# Side-chain replacements in a minibinder against TusC

A helical phenylalanine was the most distinctive residue of the site studied on TusC, a sulfurtransferase complex subunit from Oceanospirillales. Around it lay aliphatic and acidic helix residues, hydrophobic strand residues and a loop arginine. The binder was a 94-residue helical miniprotein.

Target sequence: MARSLCILTSKAPYGGLAAKEALDAALIGAAFDLQVSILFDGDGVYQLLGQQNPAALGQKTFSAPLPALELYGIERLLASRDALESRGITREQLCIEVELLSSEALAQHLNDTDIVLGF

Starting binder sequence: SKLSPEELREQQEKLLRMAKRGRNSEEIAELMVFFFLEAGDFEDIFEFFKSSFGELPSEFLRALKERLEERIKRADPKDRERLERVYEAIKEAQ

Backbone model:
Amino acid sequence: MARSLCILTSKAPYGGLAAKEALDAALIGAAFDLQVSILFDGDGVYQLLGQQNPAALGQKTFSAPLPALELYGIERLLASRDALESRGITREQLCIEVELLSSEALAQHLNDTDIVLGF
Amino acid sequence: SKLSPEELREQQEKLLRMAKRGRNSEEIAELMVFFFLEAGDFEDIFEFFKSSFGELPSEFLRALKERLEERIKRADPKDRERLERVYEAIKEAQ
């Protein structure tokens, strides 16, 4: 059984490298056939909103590669329900399908994962 | 799946570039440990890593050494041998 990796990504997609580094780490794990999940928590849930145009700010939009993640071997895309609700983000606003996890399900997922890395 | 030698080098170079930035050193170190354990061509991976020592931040090397110590305690004999070789190489470079 392949080991499991969860990338916990908690930073907004703008103004820094954290969101990109989280994605890169997930893709490296998938390249080695780990069972990879990405868990969007905190401000990381802003990465799930539709296409942004960062060209005016000199930044690439993070949301452009999300629809292809399953093709690259990412097993599950997960989001904290509490993080979405506290920010007023509805499921209709998300640019990709994700599983919404309660705080209890989130904790269970992290506990069941072999490797958890936070970015 | 099995990565070609070229694909393996590309992933290792990406990981080393991330390490050189000096951010998320503990997280990147964990991925590096995994890389050493799961790569099908450990000797090639290990030699390339050693060639990169002079470019890696001390914070990253410290984080990697700490991570190796933790994993060595729990590793089976084959994995332990790989991890110990990396650990000793870091110690010798410092």
């Amino acid at each position: 059984m392949a080991r499991s990796l969860c990338i916990l990504t908690s930073k907004a997609p703008y103004g820094g490298l954290a969101a990109k580094e989280a994605l890169d780490a997930a893709l490296i794990g998938a390249a080695f056939d780990l069972q990879v999940s990405i868990l969007f928590d905190g401000d990381g849930v802003y990465q799930l909103l539709g296409q942004q145009n960062p060209a005016a700010l000199g930044q690439k939009t993070f949301s452009a590669p999300l629809p292809a993640l399953e093709l690259y071997g990412i097993e599950r895309l997960l989001a904290s329900r509490d993080a979405l609700e506290s920010r007023g983000i509805t499921r209709e606003q998300l640019c990709i399908e994700v599983e919404l996890l309660s705080s209890e399900a989130l904790a269970q997922h992290l506990n069941d994962t072999d490797i958890v890395l936070g970015f | 799946s099995k990565l070609s030698p070229e694909e393996l080098r590309e992933q290792q170079e990406k990981l080393l570039r991330m390490a050189k930035r000096g951010r998320n050193s503990e997280e990147i170190a964990e991925l590096m440990v995994f890389f050493f354990l799961e790569a099908g061509d450990f000797e090639d991976i290990f030699e390339f890593f050693k060639s990169s020592f002079g470019e890696l931040p001390s914070e990253f090397l410290r984080a990697l050494k700490e991570r190796l110590e933790e994993r060595i305690k729990r590793a089976d004999p084959k994995d332990r041998e790989r991890l110990e070789r990396v650990y000793e190489a870091i110690k010798e470079a410092q």

All structures and outcomes were computed by prediction, and none was measured in an assay. Each variant was made from the incumbent, the best design up to that point, and compared with it.

## 1. F35L

Phe35, in the binder's second helix, rested against target Phe32. F35L made predicted binding stronger, and the variant became the incumbent.

Leu35 kept that contact, while binder Leu8 reached target Ala31, Gln12 reached target Phe32 and Glu38 reached target Arg3. The smaller, still hydrophobic side chain may have let the neighbouring helices settle closer.

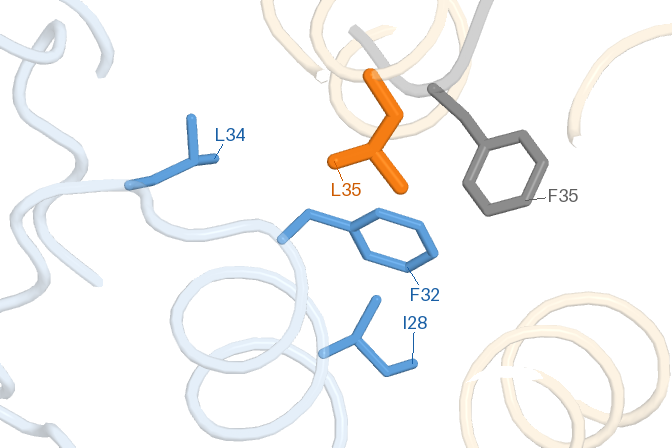
F35L near target Ile28, Phe32 and Leu34, with the old side chain in gray, the new one in orange and target residues in blue. The close-ups each come from a single predicted structure, whose polar contacts are dashed; the text counts only contacts that most of the models share.

## 2. K14Y

Lys14, in the binder's first helix, touched target Ile28 and formed a salt bridge with target Asp24. Carrying K14Y, the binder was predicted to interact more weakly than the incumbent, and the replacement was dropped.

Tyr14 still touched both residues and hydrogen-bonded to target Lys20 and Asp24, but binder Leu8 left target Ala31. The rigid ring may have nudged the helix out of position.

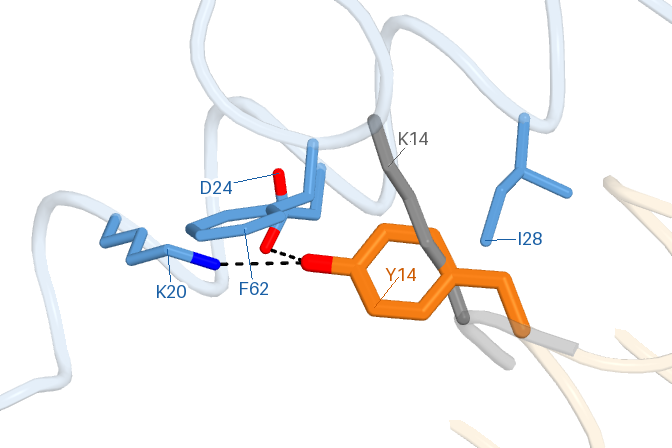
K14Y near target Lys20, Asp24, Ile28 and Phe62.

## 3. F34W

Binder Phe34, in the second helix, lay against target Arg3, Leu34 and Ile115. The model suggested that F34W did not appreciably affect recognition of the target, so the incumbent stood.

Trp34 retained Arg3 and Ile115 but lost target Leu34, and binder Leu8 lost target Ala31. The larger ring was apparently accommodated without adding useful packing.

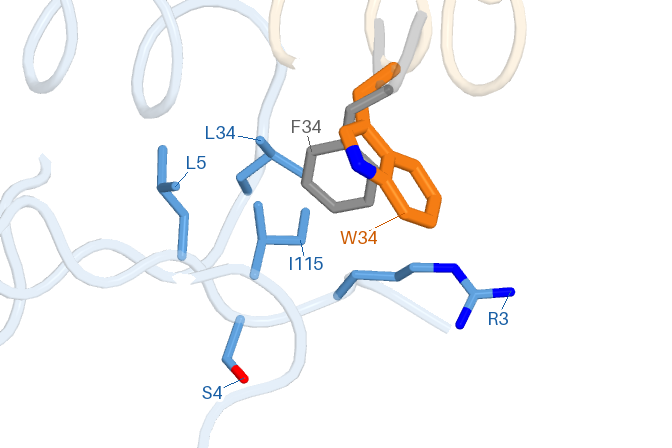
F34W near target Arg3, Leu5, Leu34 and Ile115.

## 4. M18A

Met18, in the binder's first helix, leaned on target Glu21. The predicted verdict on M18A was a severely impaired binder, and it was discarded.

The complex could not be modelled with confidence, so no new contacts could be assigned. Shortening methionine to a methyl group probably removed nonpolar bulk needed against the target helix.

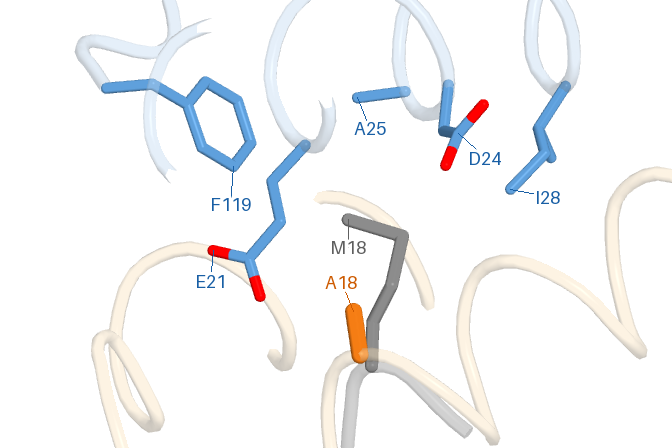
M18A, laid onto the earlier design's pose, near target Glu21, Asp24, Ala25, Ile28 and Phe119.

## 5. L31N

Binder Leu31, in the second helix, contacted target Ala25 in a helix and Leu117 in a strand. The L31N change hurt predicted binding greatly and was not kept.

No reliable binding arrangement emerged. Asparagine is close to leucine in size, but its amide needs hydrogen-bond partners, which these nonpolar side chains could not have supplied.

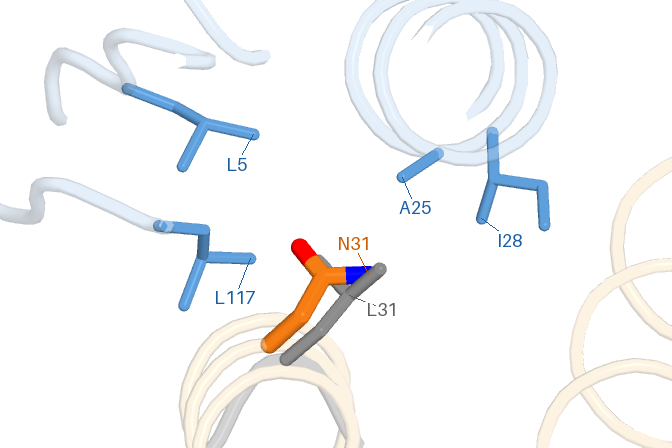
L31N near target Leu5, Ala25, Ile28 and Leu117.

## 6. M18W

This variant put tryptophan in place of binder Met18, which touched target Glu21. M18W made predicted binding far weaker, leaving the incumbent unchanged.

Trp18 reached target Glu21, Ala25, Ile28 and Phe119. However, binder Asn24 lost its hydrogen bond to Glu21, and binder Leu31 lost Ala25. The bulky indole seemed to win its contacts by displacing its neighbours.

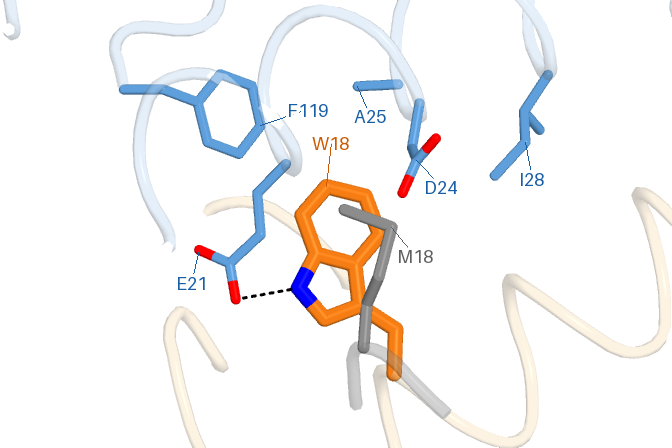
M18W near target Glu21, Asp24, Ala25, Ile28 and Phe119.

## 7. L15K

Leu15, in the binder's first helix, sat against target Ile28. With L15K, the modelled interaction was much weaker than the incumbent's, and the variant was rejected.

The binder's placement became uncertain. A plausible cause was the cost of burying a charged amine at a previously hydrophobic contact.

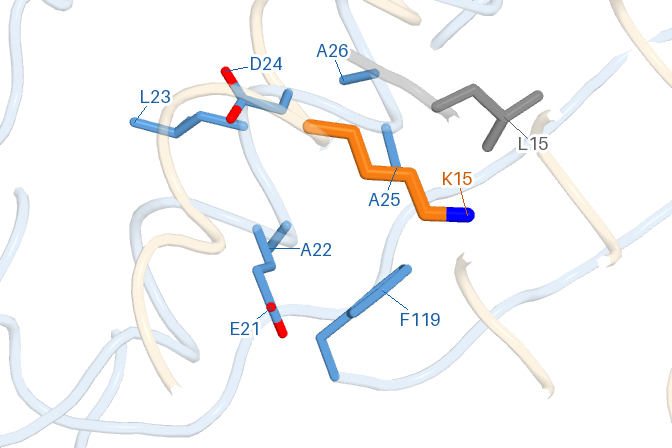
L15K, laid onto the earlier design's pose, near target Glu21, Asp24, Ala25 and Phe119.

## 8. S1Q + L31R

The binder's N-terminal Ser1 only grazed target Ala31 and Asp33, whereas its Leu31 was seated against target Ala25 and Leu117. The model suggested that S1Q + L31R badly hindered recognition, and neither replacement was retained.

The prediction gave no dependable docking. The pair's effects could not be separated, although a charged arginine on this nonpolar patch was the likelier cause, in keeping with L31N.

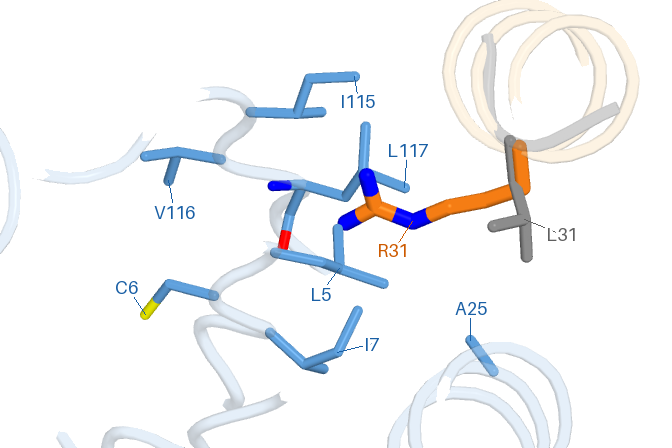
L31R, laid onto the earlier design's pose, near target Leu5, Ala25, Ile115 and Leu117.

## 9. I45M

Ile45, in the binder's third helix, touched target Phe32. The computed verdict on I45M was an improved binder, which became the incumbent and carried F35L + I45M.

Met45 had the same partner, so the contacts did not explain the gain. A flexible, unbranched side chain might have fitted the aromatic ring more closely.

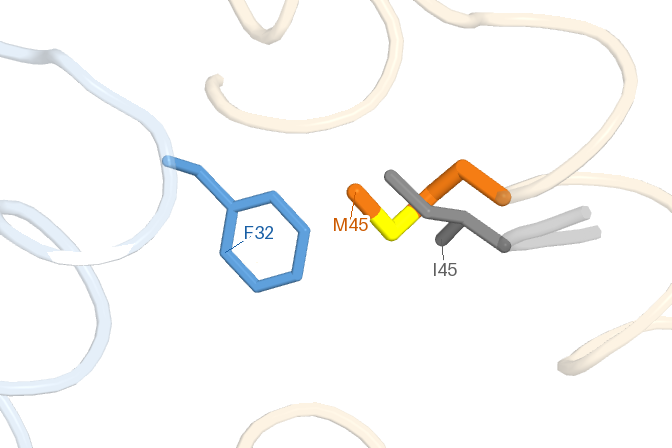
I45M near target Phe32.

## 10. E38K

Glu38, in the binder's second helix, lay along target Arg3 and formed a salt bridge with it. The E38K change hurt predicted binding and was set aside.

Lys38 touched target Leu34 instead, and binder Met45 lost target Phe32. Repulsion between the lysine and Arg3 probably disturbed this end of the interface.

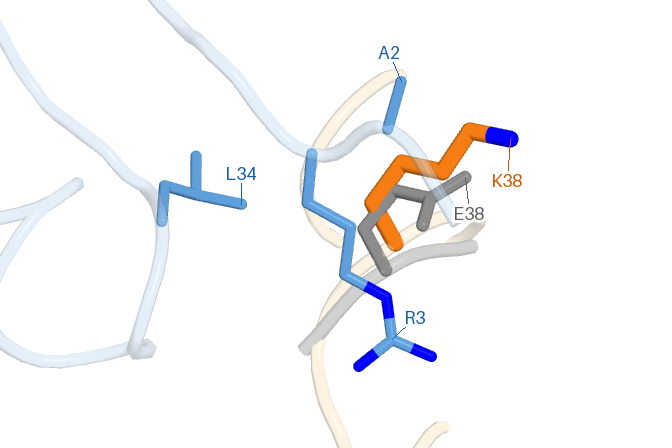
E38K near target Ala2, Arg3 and Leu34.

## 11. L35T + E38Q

Binder Leu35 contacted target Phe32, and binder Glu38 was paired with target Arg3. L35T + E38Q made predicted binding essentially no different, and the incumbent was retained.

Thr35 stayed on Phe32, and Gln38 touched target Phe32 and Leu34. Binder Gln12 lost Phe32, while binder Asp79 formed a salt bridge with Arg3. That substitute pairing may have offset the missing glutamate, though neither replacement was tested alone.

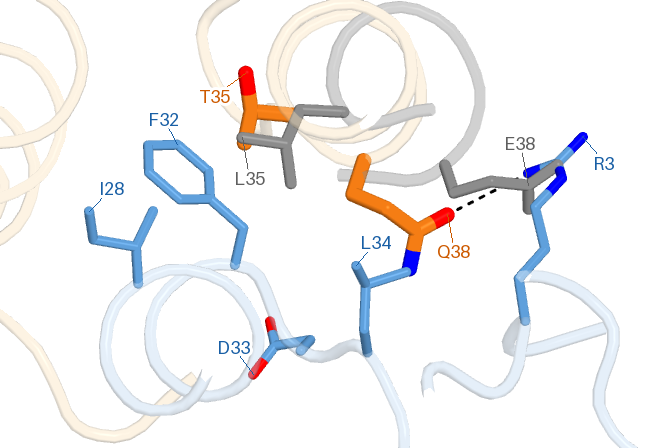
L35T + E38Q near target Arg3, Ile28, Phe32 and Leu34.

## 12. K14T

Threonine replaced binder Lys14, which touched target Ile28 and was salt-bridged to target Asp24. Carrying K14T, the binder formed a predicted interaction that roughly matched the incumbent's, and the replacement was not adopted.

Thr14 touched both residues without the salt bridge. Elsewhere, binder Glu38 shifted its packing from target Arg3 to Leu34, and binder Asp79 paired with Arg3. The charge at position 14 thus appeared dispensable, suggesting that the penalty for K14Y came from bulk or shape.

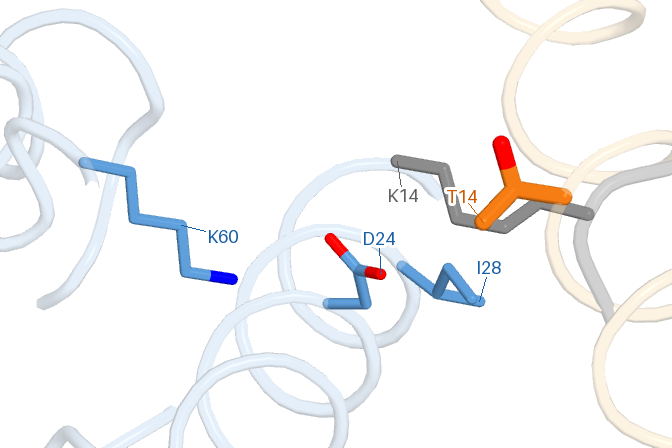
K14T near target Asp24, Ile28 and Lys60.

## 13. E38Q + M45V

Binder Glu38 was salt-bridged to target Arg3, and binder Met45 rested on target Phe32. The model suggested that E38Q + M45V left recognition about the same, so neither was carried forward.

Gln38 hydrogen-bonded to Arg3 and touched target Leu34, while Val45 kept Phe32. Binder Leu35 gained target Ile28, binder Asp79 paired with Arg3, and binder Phe34 lost target Leu34. A neutral amide again seemed acceptable beside the arginine. Valine's tolerance in this pair also argued against a strict need for a long, unbranched residue at position 45.

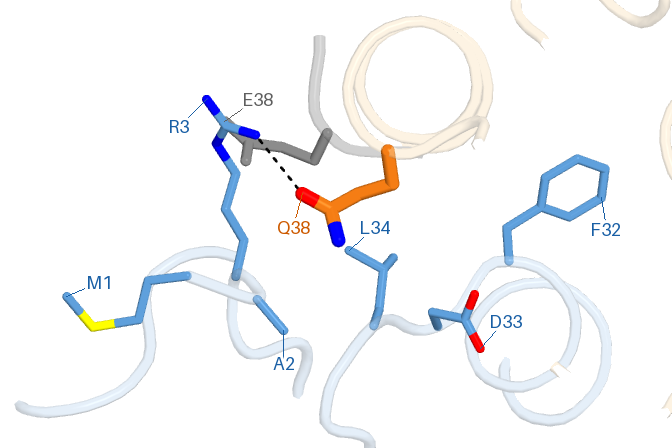
E38Q near target Arg3, Phe32, Asp33 and Leu34.

## 14. Q11I + K14T

In the binder's first helix, Gln11 touched target Ala31, and Lys14 engaged target Asp24 and Ile28. The predicted verdict on Q11I + K14T was a roughly equivalent binder, and the incumbent remained.

Ile11 met target Ile28 and Phe32, while Thr14 kept only Ile28. Binder Leu3, Met18 and Arg21 gained target Phe32, Phe119 and Leu17, respectively. Binder Leu8 lost Ala31 and Phe32, and Gln12 also lost Phe32. Packing appeared to have been redistributed with little net benefit.

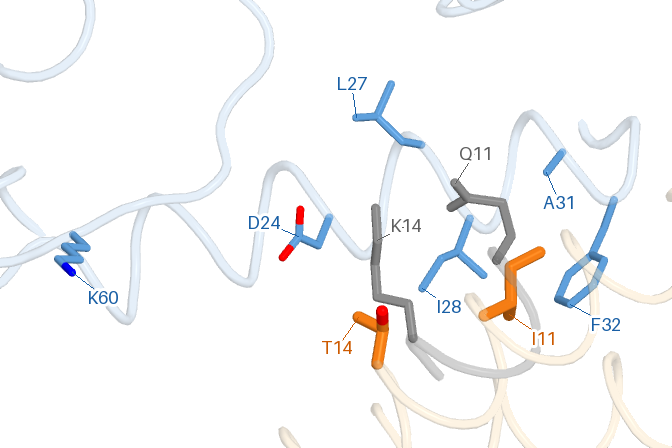
Q11I + K14T near target Asp24, Ile28, Ala31 and Phe32.

## 15. M18Q

In the incumbent, binder Met18 lay against target Glu21 and Asp24. The M18Q change hurt predicted binding severely and was discarded.

Gln18 hydrogen-bonded to the backbone of Glu21 but lost methionine's packing, and binder Lys14 lost its contact and salt bridge with Asp24. Because glutamine and methionine are similar in length, the result suggested that the position needed nonpolar character despite its acidic neighbours.

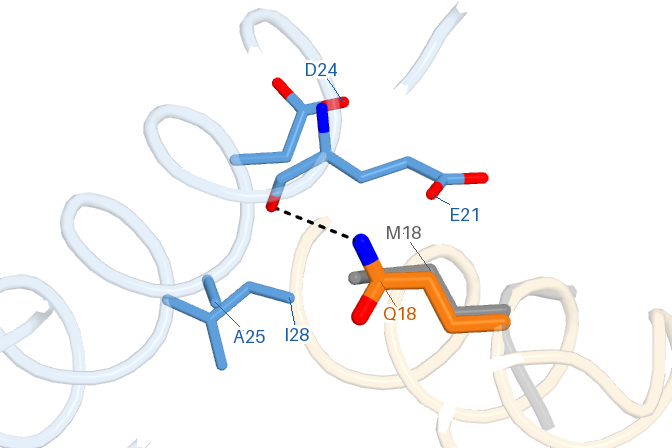
M18Q near target Glu21, Asp24, Ala25 and Ile28.

## 16. M18L + F34I

Binder Met18 touched target Glu21 and Asp24, and binder Phe34 touched target Arg3, Leu34 and Ile115. M18L + F34I made predicted binding stronger, and the variant became the incumbent.

Leu18 kept Glu21, and Ile34 kept target Leu34 and Ile115. Binder Leu31 gained target Ile28, and binder Glu38 gained target Leu34. The gain came despite binder Asn24 losing its hydrogen bond to Glu21 and binder Arg71 approaching the like-charged Arg3. Compact aliphatic side chains may have allowed a snugger fit, but neither replacement could be credited individually.

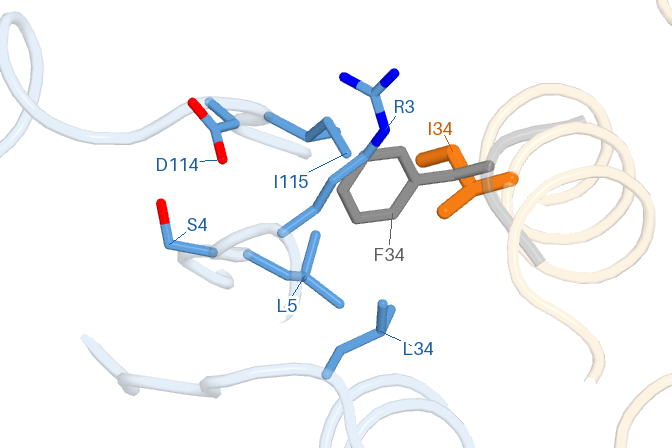
F34I near target Arg3, Leu5, Leu34 and Ile115.

## The best design and what the target favored

The best design carried M18L + F34I + F35L + I45M. Its interface was modelled with confidence, and its predicted binding was far better than that of the starting design.

Final binder sequence: SKLSPEELREQQEKLLRLAKRGRNSEEIAELMVILFLEAGDFEDMFEFFKSSFGELPSEFLRALKERLEERIKRADPKDRERLERVYEAIKEAQ

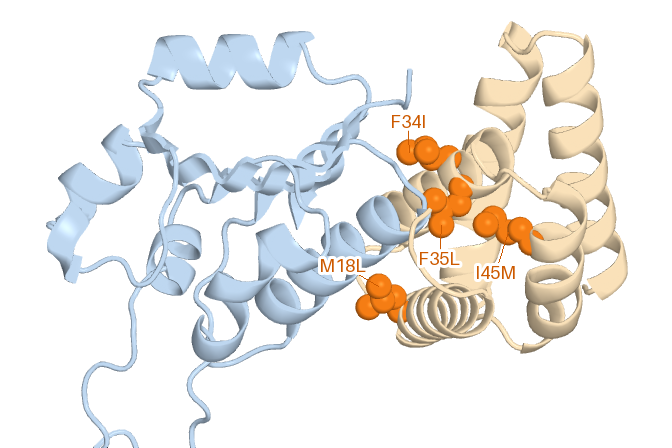
The final complex, with the target in pale blue, the binder in pale orange and side chains that differ from the start as orange spheres.

The predictions favored a hydrophobic core of moderately sized side chains. Binder positions 15, 18 and 31 were the most sensitive, and all ended as leucine, together covering target Glu21, Ala25 and Ile28. Around target Phe32, leucine was preferred to phenylalanine at binder position 35, and methionine to isoleucine at 45, although smaller residues were tolerated in paired replacements. Binder position 34 accepted aromatic or aliphatic hydrophobes against target Ile115.

The rim was more forgiving. The predictions favored glutamate, or glutamine in the pairs tested, at binder position 38 beside target Arg3, and lysine or threonine at 14 beside target Asp24. They argued against polar or charged residues in the core, very small or very large residues at 18, tyrosine at 14 and lysine at 38.